# A nanobody at the surface of a gammaproteobacterial SH3 domain-containing protein

The starting design is a 126-residue nanobody (VHH) that sits against an SH3 domain-containing protein from Gammaproteobacteria, mainly through its CDR3 loop. Every structure and every effect on binding described here is computed rather than measured.

Target sequence: MEYKVVKDYQDAPESPIRIVKGERLQLVEESNPEGDWANWILCRGENKEGWVPKQILVIENNEVTVLEDYVANEHNLTVGEILVQEHELNGWIWSKKLGNSEELAWAPLNHLRAV

Starting nanobody: QVQLVESGGGLVQAGDSLRLSCAASGRTLSSYAMGWFRQALGKEREFVAVIRSFLGRTYYTDSVKGRFTISRDNAKNTVYLQMNSLKPEDTAVYYCARGAGGPGSIGRYLDNYAYWGQGTQVTVSS

Structure prediction before any mutation:
């Protein structure tokens, strides 16, 4: 499935959080359950922090245990770019830019339109 | 539940300075990003400034960079926007916002924020 960027997105992290299966992290915050980006957890480790899909975590009190290896890459997006979706989760698509790169990263659906 | 109350707006002349305050109810806000947005008449609400919780980094929209400074006082549970060298194009309702909207490392977008204040009017006359 292909999407066209209709709104810029320039919030991609410089150092996306990188986590591995079995890692334990602090749960800092849950995303707004009533927004377009529900079901993300802000996780913090010794020298890292980032948003992680709830689906790959076991949550116990103020900690999480990671269920699979994960890197929180995001695209920076300019209006007019085309993305090819691999899958959708929690208001975002794991995707690559058409004709540019094999790099997979998150892009927010509310900046996109299906084409 | 969080309530945010902006204050410090008013009518000033071009070149003047003004300091906005955003007081939050409840527990300390040190764990959250806090941002300022503004909305001029007939325009969409736009990003002005953000102060991040982790390491306290700050980011600004280009048009206010060097003139505006965001800061926070965790003891008072308050975020400030110091606005220097004001211009007529800074005229807008200014809104304070608290993070926890979801992904994004900086906080430039409305979706980065879960809670909003009622706004305070800033009018800069030429």
């Amino acid at each position: 499935m292909e999407y066209k960027v209709v709104k810029d997105y320039q919030d991609a992290p410089e150092s996306p959080i990188r986590i591995v299966k079995g890692e334990r992290l602090q749960l800092v915050e849950e995303s707004n359950p009533e927004g377009d980006w529900a079901n993300w957890i802000l996780c913090r480790g010794e020298n890292k922090e980032g948003w992680v899909p709830k689906q790959i975590l076991v949550i116990e009190n103020n900690e999480v245990t990671v269920l699979e290896d994960y890197v929180a890459n995001e695209h920076n997006l300019t209006v007019g770019e085309i993305l090819v979706q691999e899958h959708e989760l929690n208001g975002w698509i794991w995707s690559k830019k058409l004709g540019n790169s094999e790099e997979l990263a998150w892009a927010p659906l509310n900046h996109l339109r299906a084409v | 539940q969080v309530q945010l109350v902006e204050s410090g707006g008013g009518l000033v002349q071009a070149g003047d300075s003004l300091r906005l305050s955003c007081a939050a109810s409840g527990r300390t806000l040190s764990s959250y990003a806090m941002g300022w947005f503004r909305q001029a008449l007939g325009k969409e609400r736009e990003f002005v400034a953000v102060i991040r919780s982790f390491l306290g980094r700050t980011y600004y929209t280009d048009s206010v960079k060097g003139r505006f400074t965001i800061s926070r006082d965790n003891a008072k549970n308050t975020v400030y926007l110091q606005m220097n060298s004001l211009k007529p194009e800074d005229t807008a309702v200014y809104y304070c916002a608290r993070g926890a909207g979801g992904p994004g490392s900086i906080g430039r977008y409305l979706d980065n924020y879960a809670y909003w204040g009622q706004g305070t009017q800033v009018t800069v006359s030429s």

Numbering runs sequentially along each chain and follows no antibody scheme. In CDR3, P103 rests among the target's W37, W40, W51 and W92, while residues 105 to 109 gather around the target's D11. Y32 in CDR1 lies against the target's E29, and F54 in CDR2 against the target's E49. Each mutant is made from the best design so far, called the incumbent, and compared with it.

## CDR3 and the target's loops and tryptophans

A100Y+R108Y places two tyrosines in CDR3. A100 lies against the target's E29 and shares a backbone hydrogen bond with its N32, while R108 forms a salt bridge with the target's D11 and hydrogen-bonds to its Q10 backbone. According to the prediction, the pair makes the binder worse at holding the target, so the starting design stays. The mutant has no reliable pose. Crowding at position 100 or loss of the salt bridge could be responsible, but the two cannot be separated.

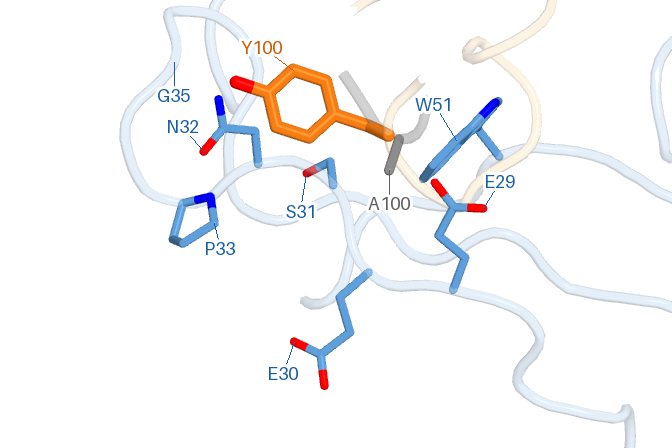
A100Y near the target's E29 and N32, with the old side chain gray, the new one orange and target residues blue. The close-ups each come from a single predicted structure, whose polar contacts are dashed; the text follows the consensus of the predictions, so the two can differ.

N112R replaces a CDR3 asparagine that only grazes the target's D11 and W37. With this mutation, the binder is predicted to bind more readily, and the mutant becomes the incumbent. R112 forms a salt bridge with D11 and lies against W37. Arginine probably suits the site because it is long enough to bring a positive charge to the carboxylate while covering part of the indole ring.

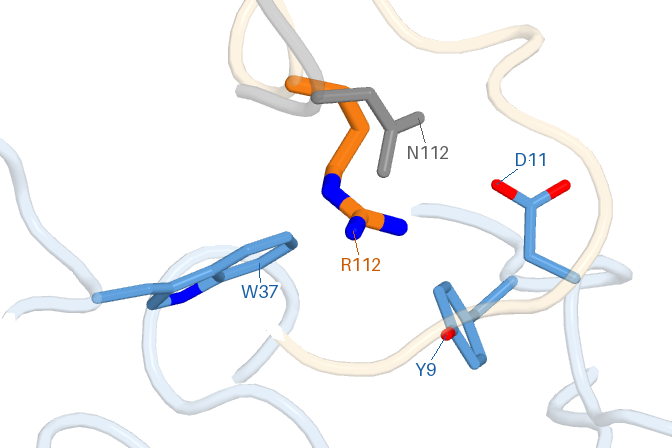
N112R with the target's Y9, D11 and W37.

D111E+A114D alters the end of CDR3, where D111 hydrogen-bonds to the target's N110 and A114 touches the target's N32. In this mutant, the modelled association is about as strong as in the incumbent, and neither mutation is kept. E111 forms a salt bridge with the target's K7 and a hydrogen bond with its H111, and D114 hydrogen-bonds to N32. However, the hydrogen bond to N110 disappears, as do the binder's Y32 hydrogen bond to E29 and its I106 packing against D11. Gains and losses may cancel.

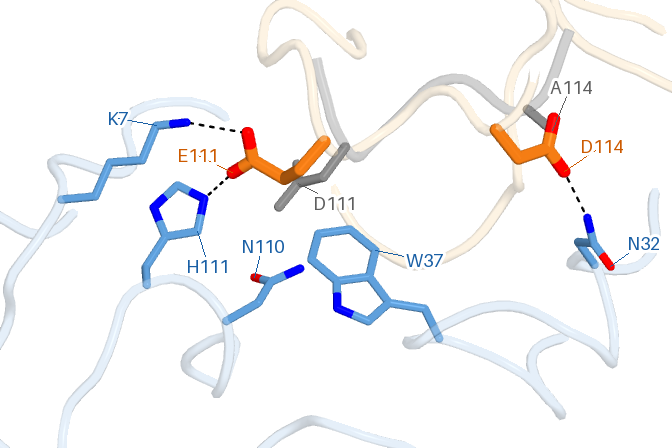
D111E+A114D with the target's K7, N32, N110 and H111.

P103R exchanges the CDR3 proline that, in the incumbent, rests on the target's W40 and W92. The computed interaction is strengthened, and the mutation is carried forward. R103 keeps the contact with W92, while packing against the target's W37 passes from the binder's R112 to A114. These contacts do not readily explain the gain, although a long cationic side chain may suit a site lined with tryptophans and close to the target's acidic E74.

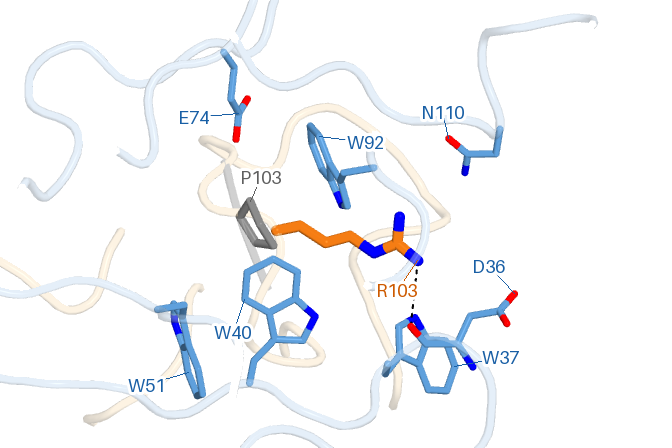
P103R with the target's W40, E74 and W92.

## CDR1 and the centre of CDR3

Y32F removes a hydroxyl from CDR1. Y32 hydrogen-bonds to the target's E29 and the backbone of its E30, and leans on E29 and W51. The prediction has the binder holding the target better, and Y32F joins the incumbent. F32 retains the packing against both residues without the hydrogen bonds. The ring therefore seems to be the useful part, and the hydroxyl may not repay the cost of taking it out of water.

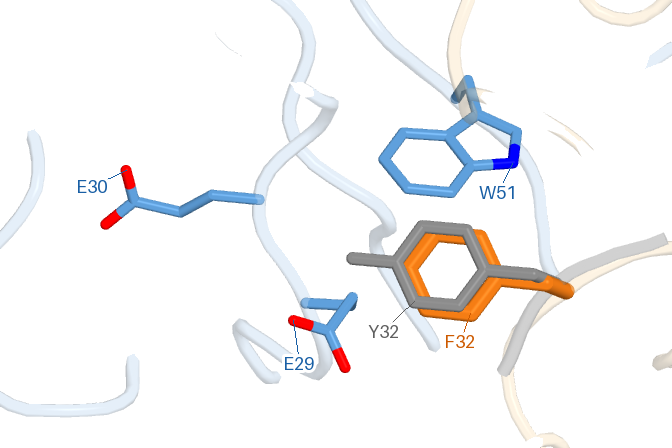
Y32F with the target's E29, E30 and W51.

R103P returns proline to CDR3, replacing an arginine that now contacts the target's W40 and W92. The binder is expected to bind less readily, so R103 stays. Proline touches the same tryptophans, but among several shifts elsewhere the binder's Y59 loses its hydrogen bond to the target's E14. Arginine is preferred in both directions of the exchange, which suggests that its charge or flexibility adds something beyond packing.

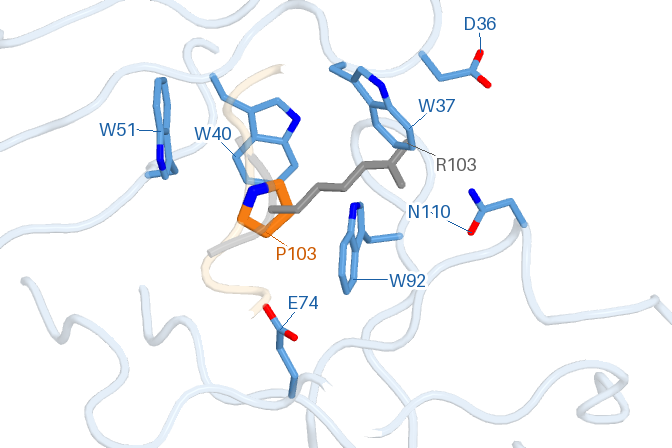
R103P with the target's W40, E74 and W92.

G101Y+G102D gives side chains to two CDR3 glycines. Both lightly brush the target's S31 and W51, and G102 also approaches its W40. The predicted association is far weaker than in the incumbent, and the pair is dropped. No dependable pose emerges. The loop may pass too close to the target to admit side chains, or may need backbone angles that favor glycine.

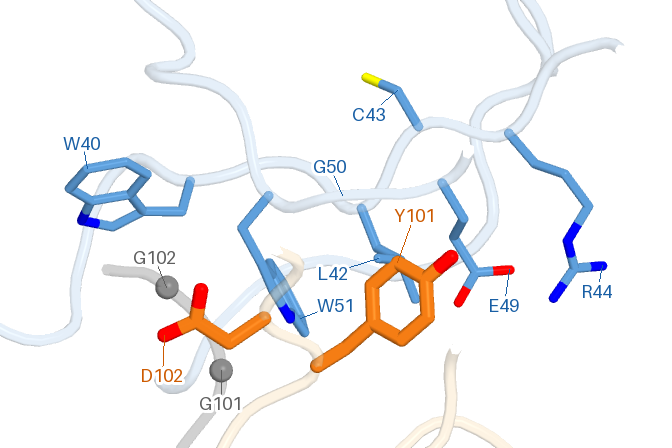
G101Y+G102D near the target's W40, L42 and W51.

R52K+G101L combines a change in CDR2, where R52 has no persistent target contact, with another at G101, which skims the target's S31 and W51. The modelled interaction is greatly weakened, and the incumbent stands. This mutant also cannot be placed with confidence. Position 101 is the common factor with the preceding mutant, though a contribution from R52K cannot be excluded.

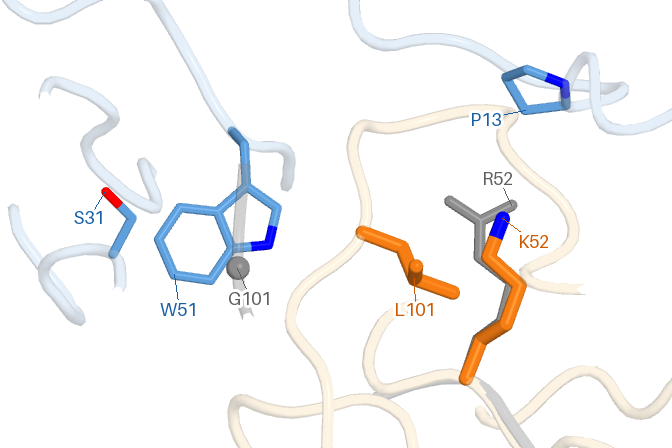
R52K+G101L near the target's P13, S31 and W51.

S31L enlarges a CDR1 serine that sits against the target's E29. According to the prediction, it leaves the binder worse at holding the target, and serine is retained. L31 reaches the target's V28 as well as E29, while the binder's Y59 loses its packing against the target's E14. That loss, or the placement of a nonpolar group beside a carboxylate, may outweigh the added contact.

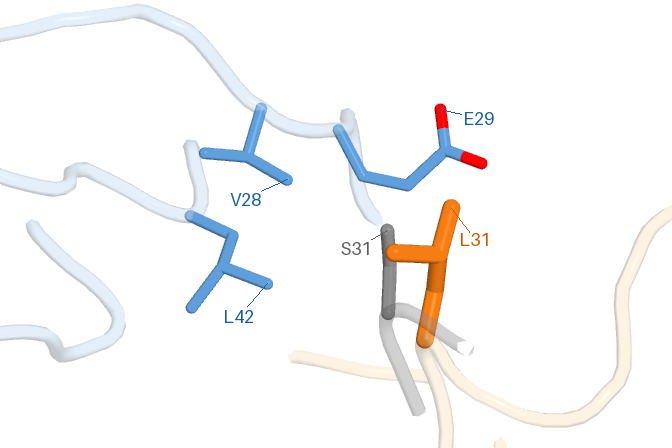
S31L in the binder with the target's V28, E29 and L42.

G101Y changes only the glycine that lies at the edge of contact with the target's S31 and W51. The binder is now predicted to bind far less readily, and the mutation is discarded. Again there is no trustworthy pose. Tyrosine at position 101 is thus enough for a large penalty without G102D, consistent with a need for either very little bulk or glycine's backbone freedom.

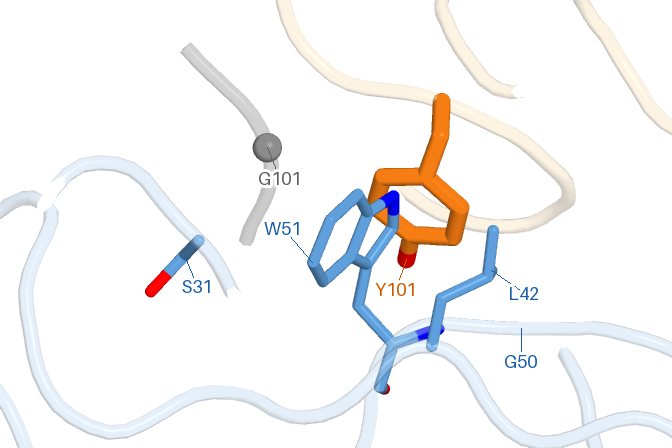
G101Y near the target's S31, L42 and W51.

## The target loop around D11 and E14

S105D+G107L alters the CDR3 segment beside the target's D11. S105 touches that residue and hydrogen-bonds to the target's Y9 and E74, while the G107 backbone hydrogen-bonds to D11. The computed association is far weaker than in the incumbent, which is kept. The pose is too uncertain to assign contacts. Aspartate could be repelled by D11 and E74, and leucine could distort the loop, but neither effect is isolated.

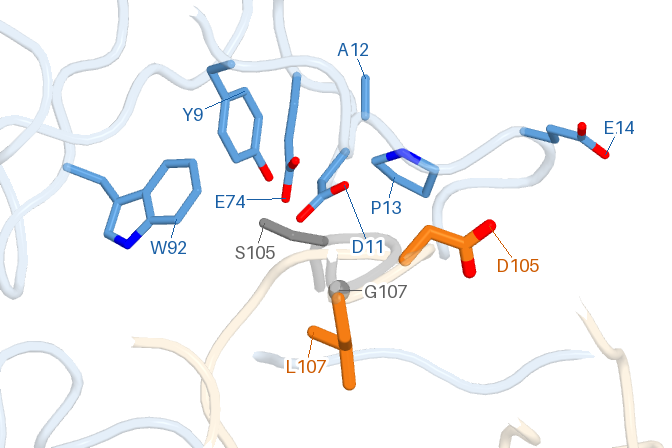
S105D+G107L with the target's Y9, D11 and E74.

R57F replaces the CDR2 arginine that forms a salt bridge with the target's E14. The predicted interaction is greatly weakened, so R57 stays. F57 finds no lasting partner on the target, and new packing by the binder's R103, R108 and Y109 does not compensate. The charge pair with E14 appears to be an important anchor that a neutral ring cannot replace.

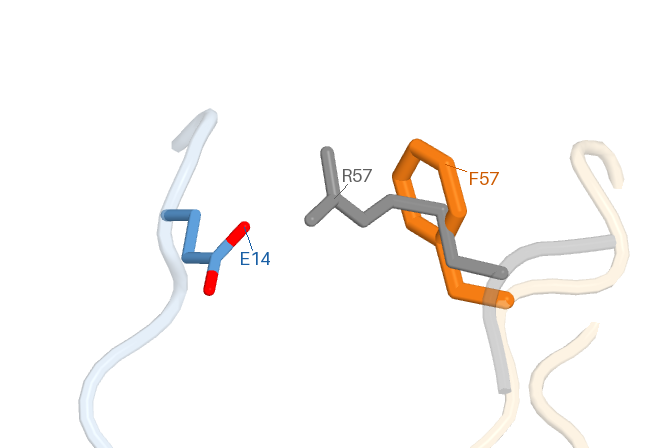
R57F with the target's E14.

## The C-terminal side of CDR3

A114D, this time alone, changes an alanine that now touches the target's N32 and W37. By the prediction, it makes the binder better at holding the target, and it is carried forward. D114 hydrogen-bonds to N32, and the binder's R57 gains a hydrogen bond to the target's S15. A carboxylate is plausibly a better partner for the N32 amide than a methyl group. The earlier neutral result with D111E may reflect a cost of that mutation or the different incumbent.

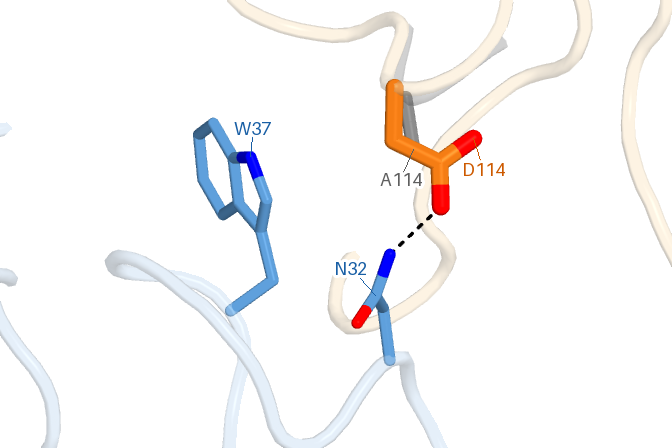
A114D with the target's N32 and W37.

Y109L replaces a tyrosine that lies against the target's K7, Y9, D11 and H111 and hydrogen-bonds to the backbone of its D8 and Q10. The binder is expected to bind far less readily, and tyrosine is retained. L109 touches only Y9. Leucine is hydrophobic but lacks the broad ring and the hydroxyl, which probably let tyrosine both cover this loop and engage its backbone.

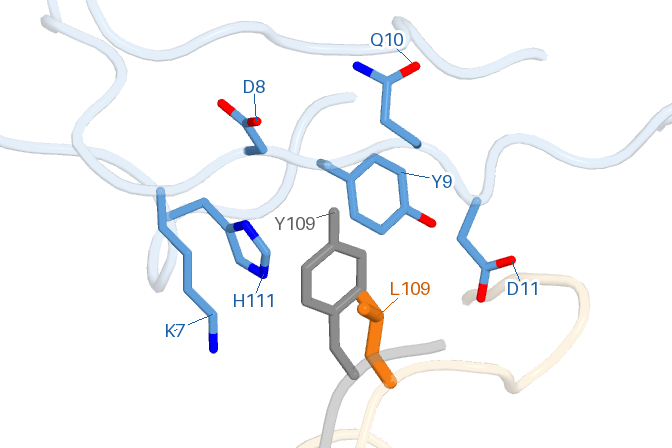
Y109L with the target's K7 to D11 and H111.

## CDR2 and CDR3 around the target's E49, D11 and W51

F54E+I106G changes two hydrophobic residues. F54 in CDR2 rests on the target's K48 and E49, and I106 in CDR3 contacts the target's D11 and A12, sharing a backbone hydrogen bond with D11. The modelled association is stronger than in the incumbent, and both mutations are kept. The contacts do not explain this: E54 sits near the like-charged E49, G106 has no stable contact, and the binder's F32 and Y59 lose their contacts with W51 and E14, respectively. R112 does gain a hydrogen bond to the target's N110. Glycine may let CDR3 settle differently, but neither mutation can be credited alone.

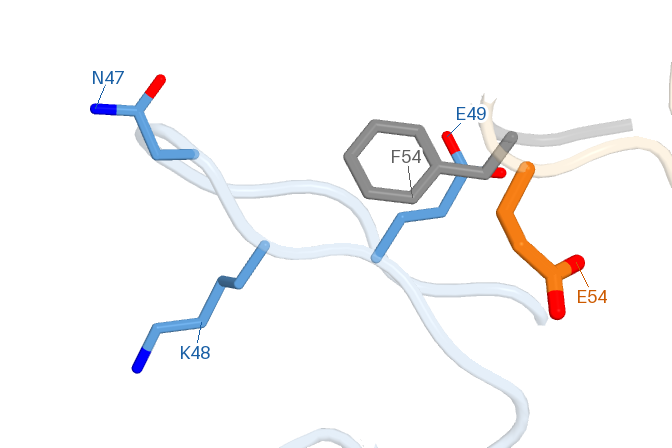
F54E with the target's N47, K48 and E49.

G101F puts a phenyl ring where glycine makes only glancing contact with the target's S31, W37 and W51. The computed interaction is greatly weakened, and the incumbent is unchanged. As with tyrosine and leucine here, no reliable pose is found. The shared problem is probably bulk or lost backbone freedom, whatever the chemistry of the side chain.

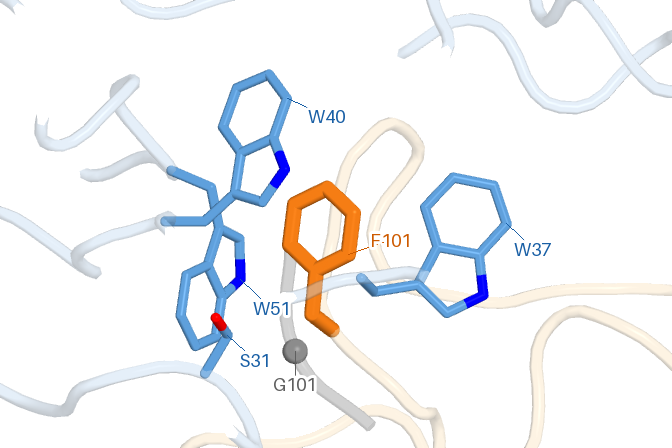
G101F near the target's S31, W37, W40 and W51.

## The interface as a whole

The best design carries Y32F+F54E+P103R+I106G+N112R+A114D. It is predicted to bind far better than the starting design, and its interface is modelled with confidence.

Final nanobody: QVQLVESGGGLVQAGDSLRLSCAASGRTLSSFAMGWFRQALGKEREFVAVIRSELGRTYYTDSVKGRFTISRDNAKNTVYLQMNSLKPEDTAVYYCARGAGGRGSGGRYLDRYDYWGQGTQVTVSS

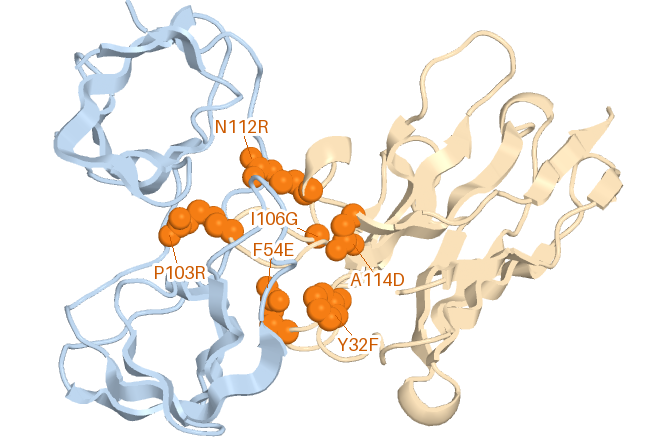
The whole final complex, with the target pale blue, the binder pale orange and side chains that differ from the start as orange spheres.

The predictions favor a binder that meets this target's acidic residues with arginines. In the final model, the binder's R27 pairs with E29, R57 with E14 and R108 with D11. R103 pairs with E74 while lying against the target's W40, W92 and W106. Arginine is also preferred to asparagine at 112, although its final partner is the target's N110. Elsewhere, the models favor tyrosine at 109 for packing and backbone hydrogen bonds, phenylalanine at 32 against the target's E29, and aspartate at 114 beside its N32. E54 and G106 are supported only as a pair.

The predictions argue most clearly against putting bulk in place of G101, removing the charge at 57 or reducing Y109 to leucine. Leucine at binder position 31 is also disfavored. A100, G102, S105, G107 and R108 are reasonable to preserve, though the evidence for each comes only from double mutants.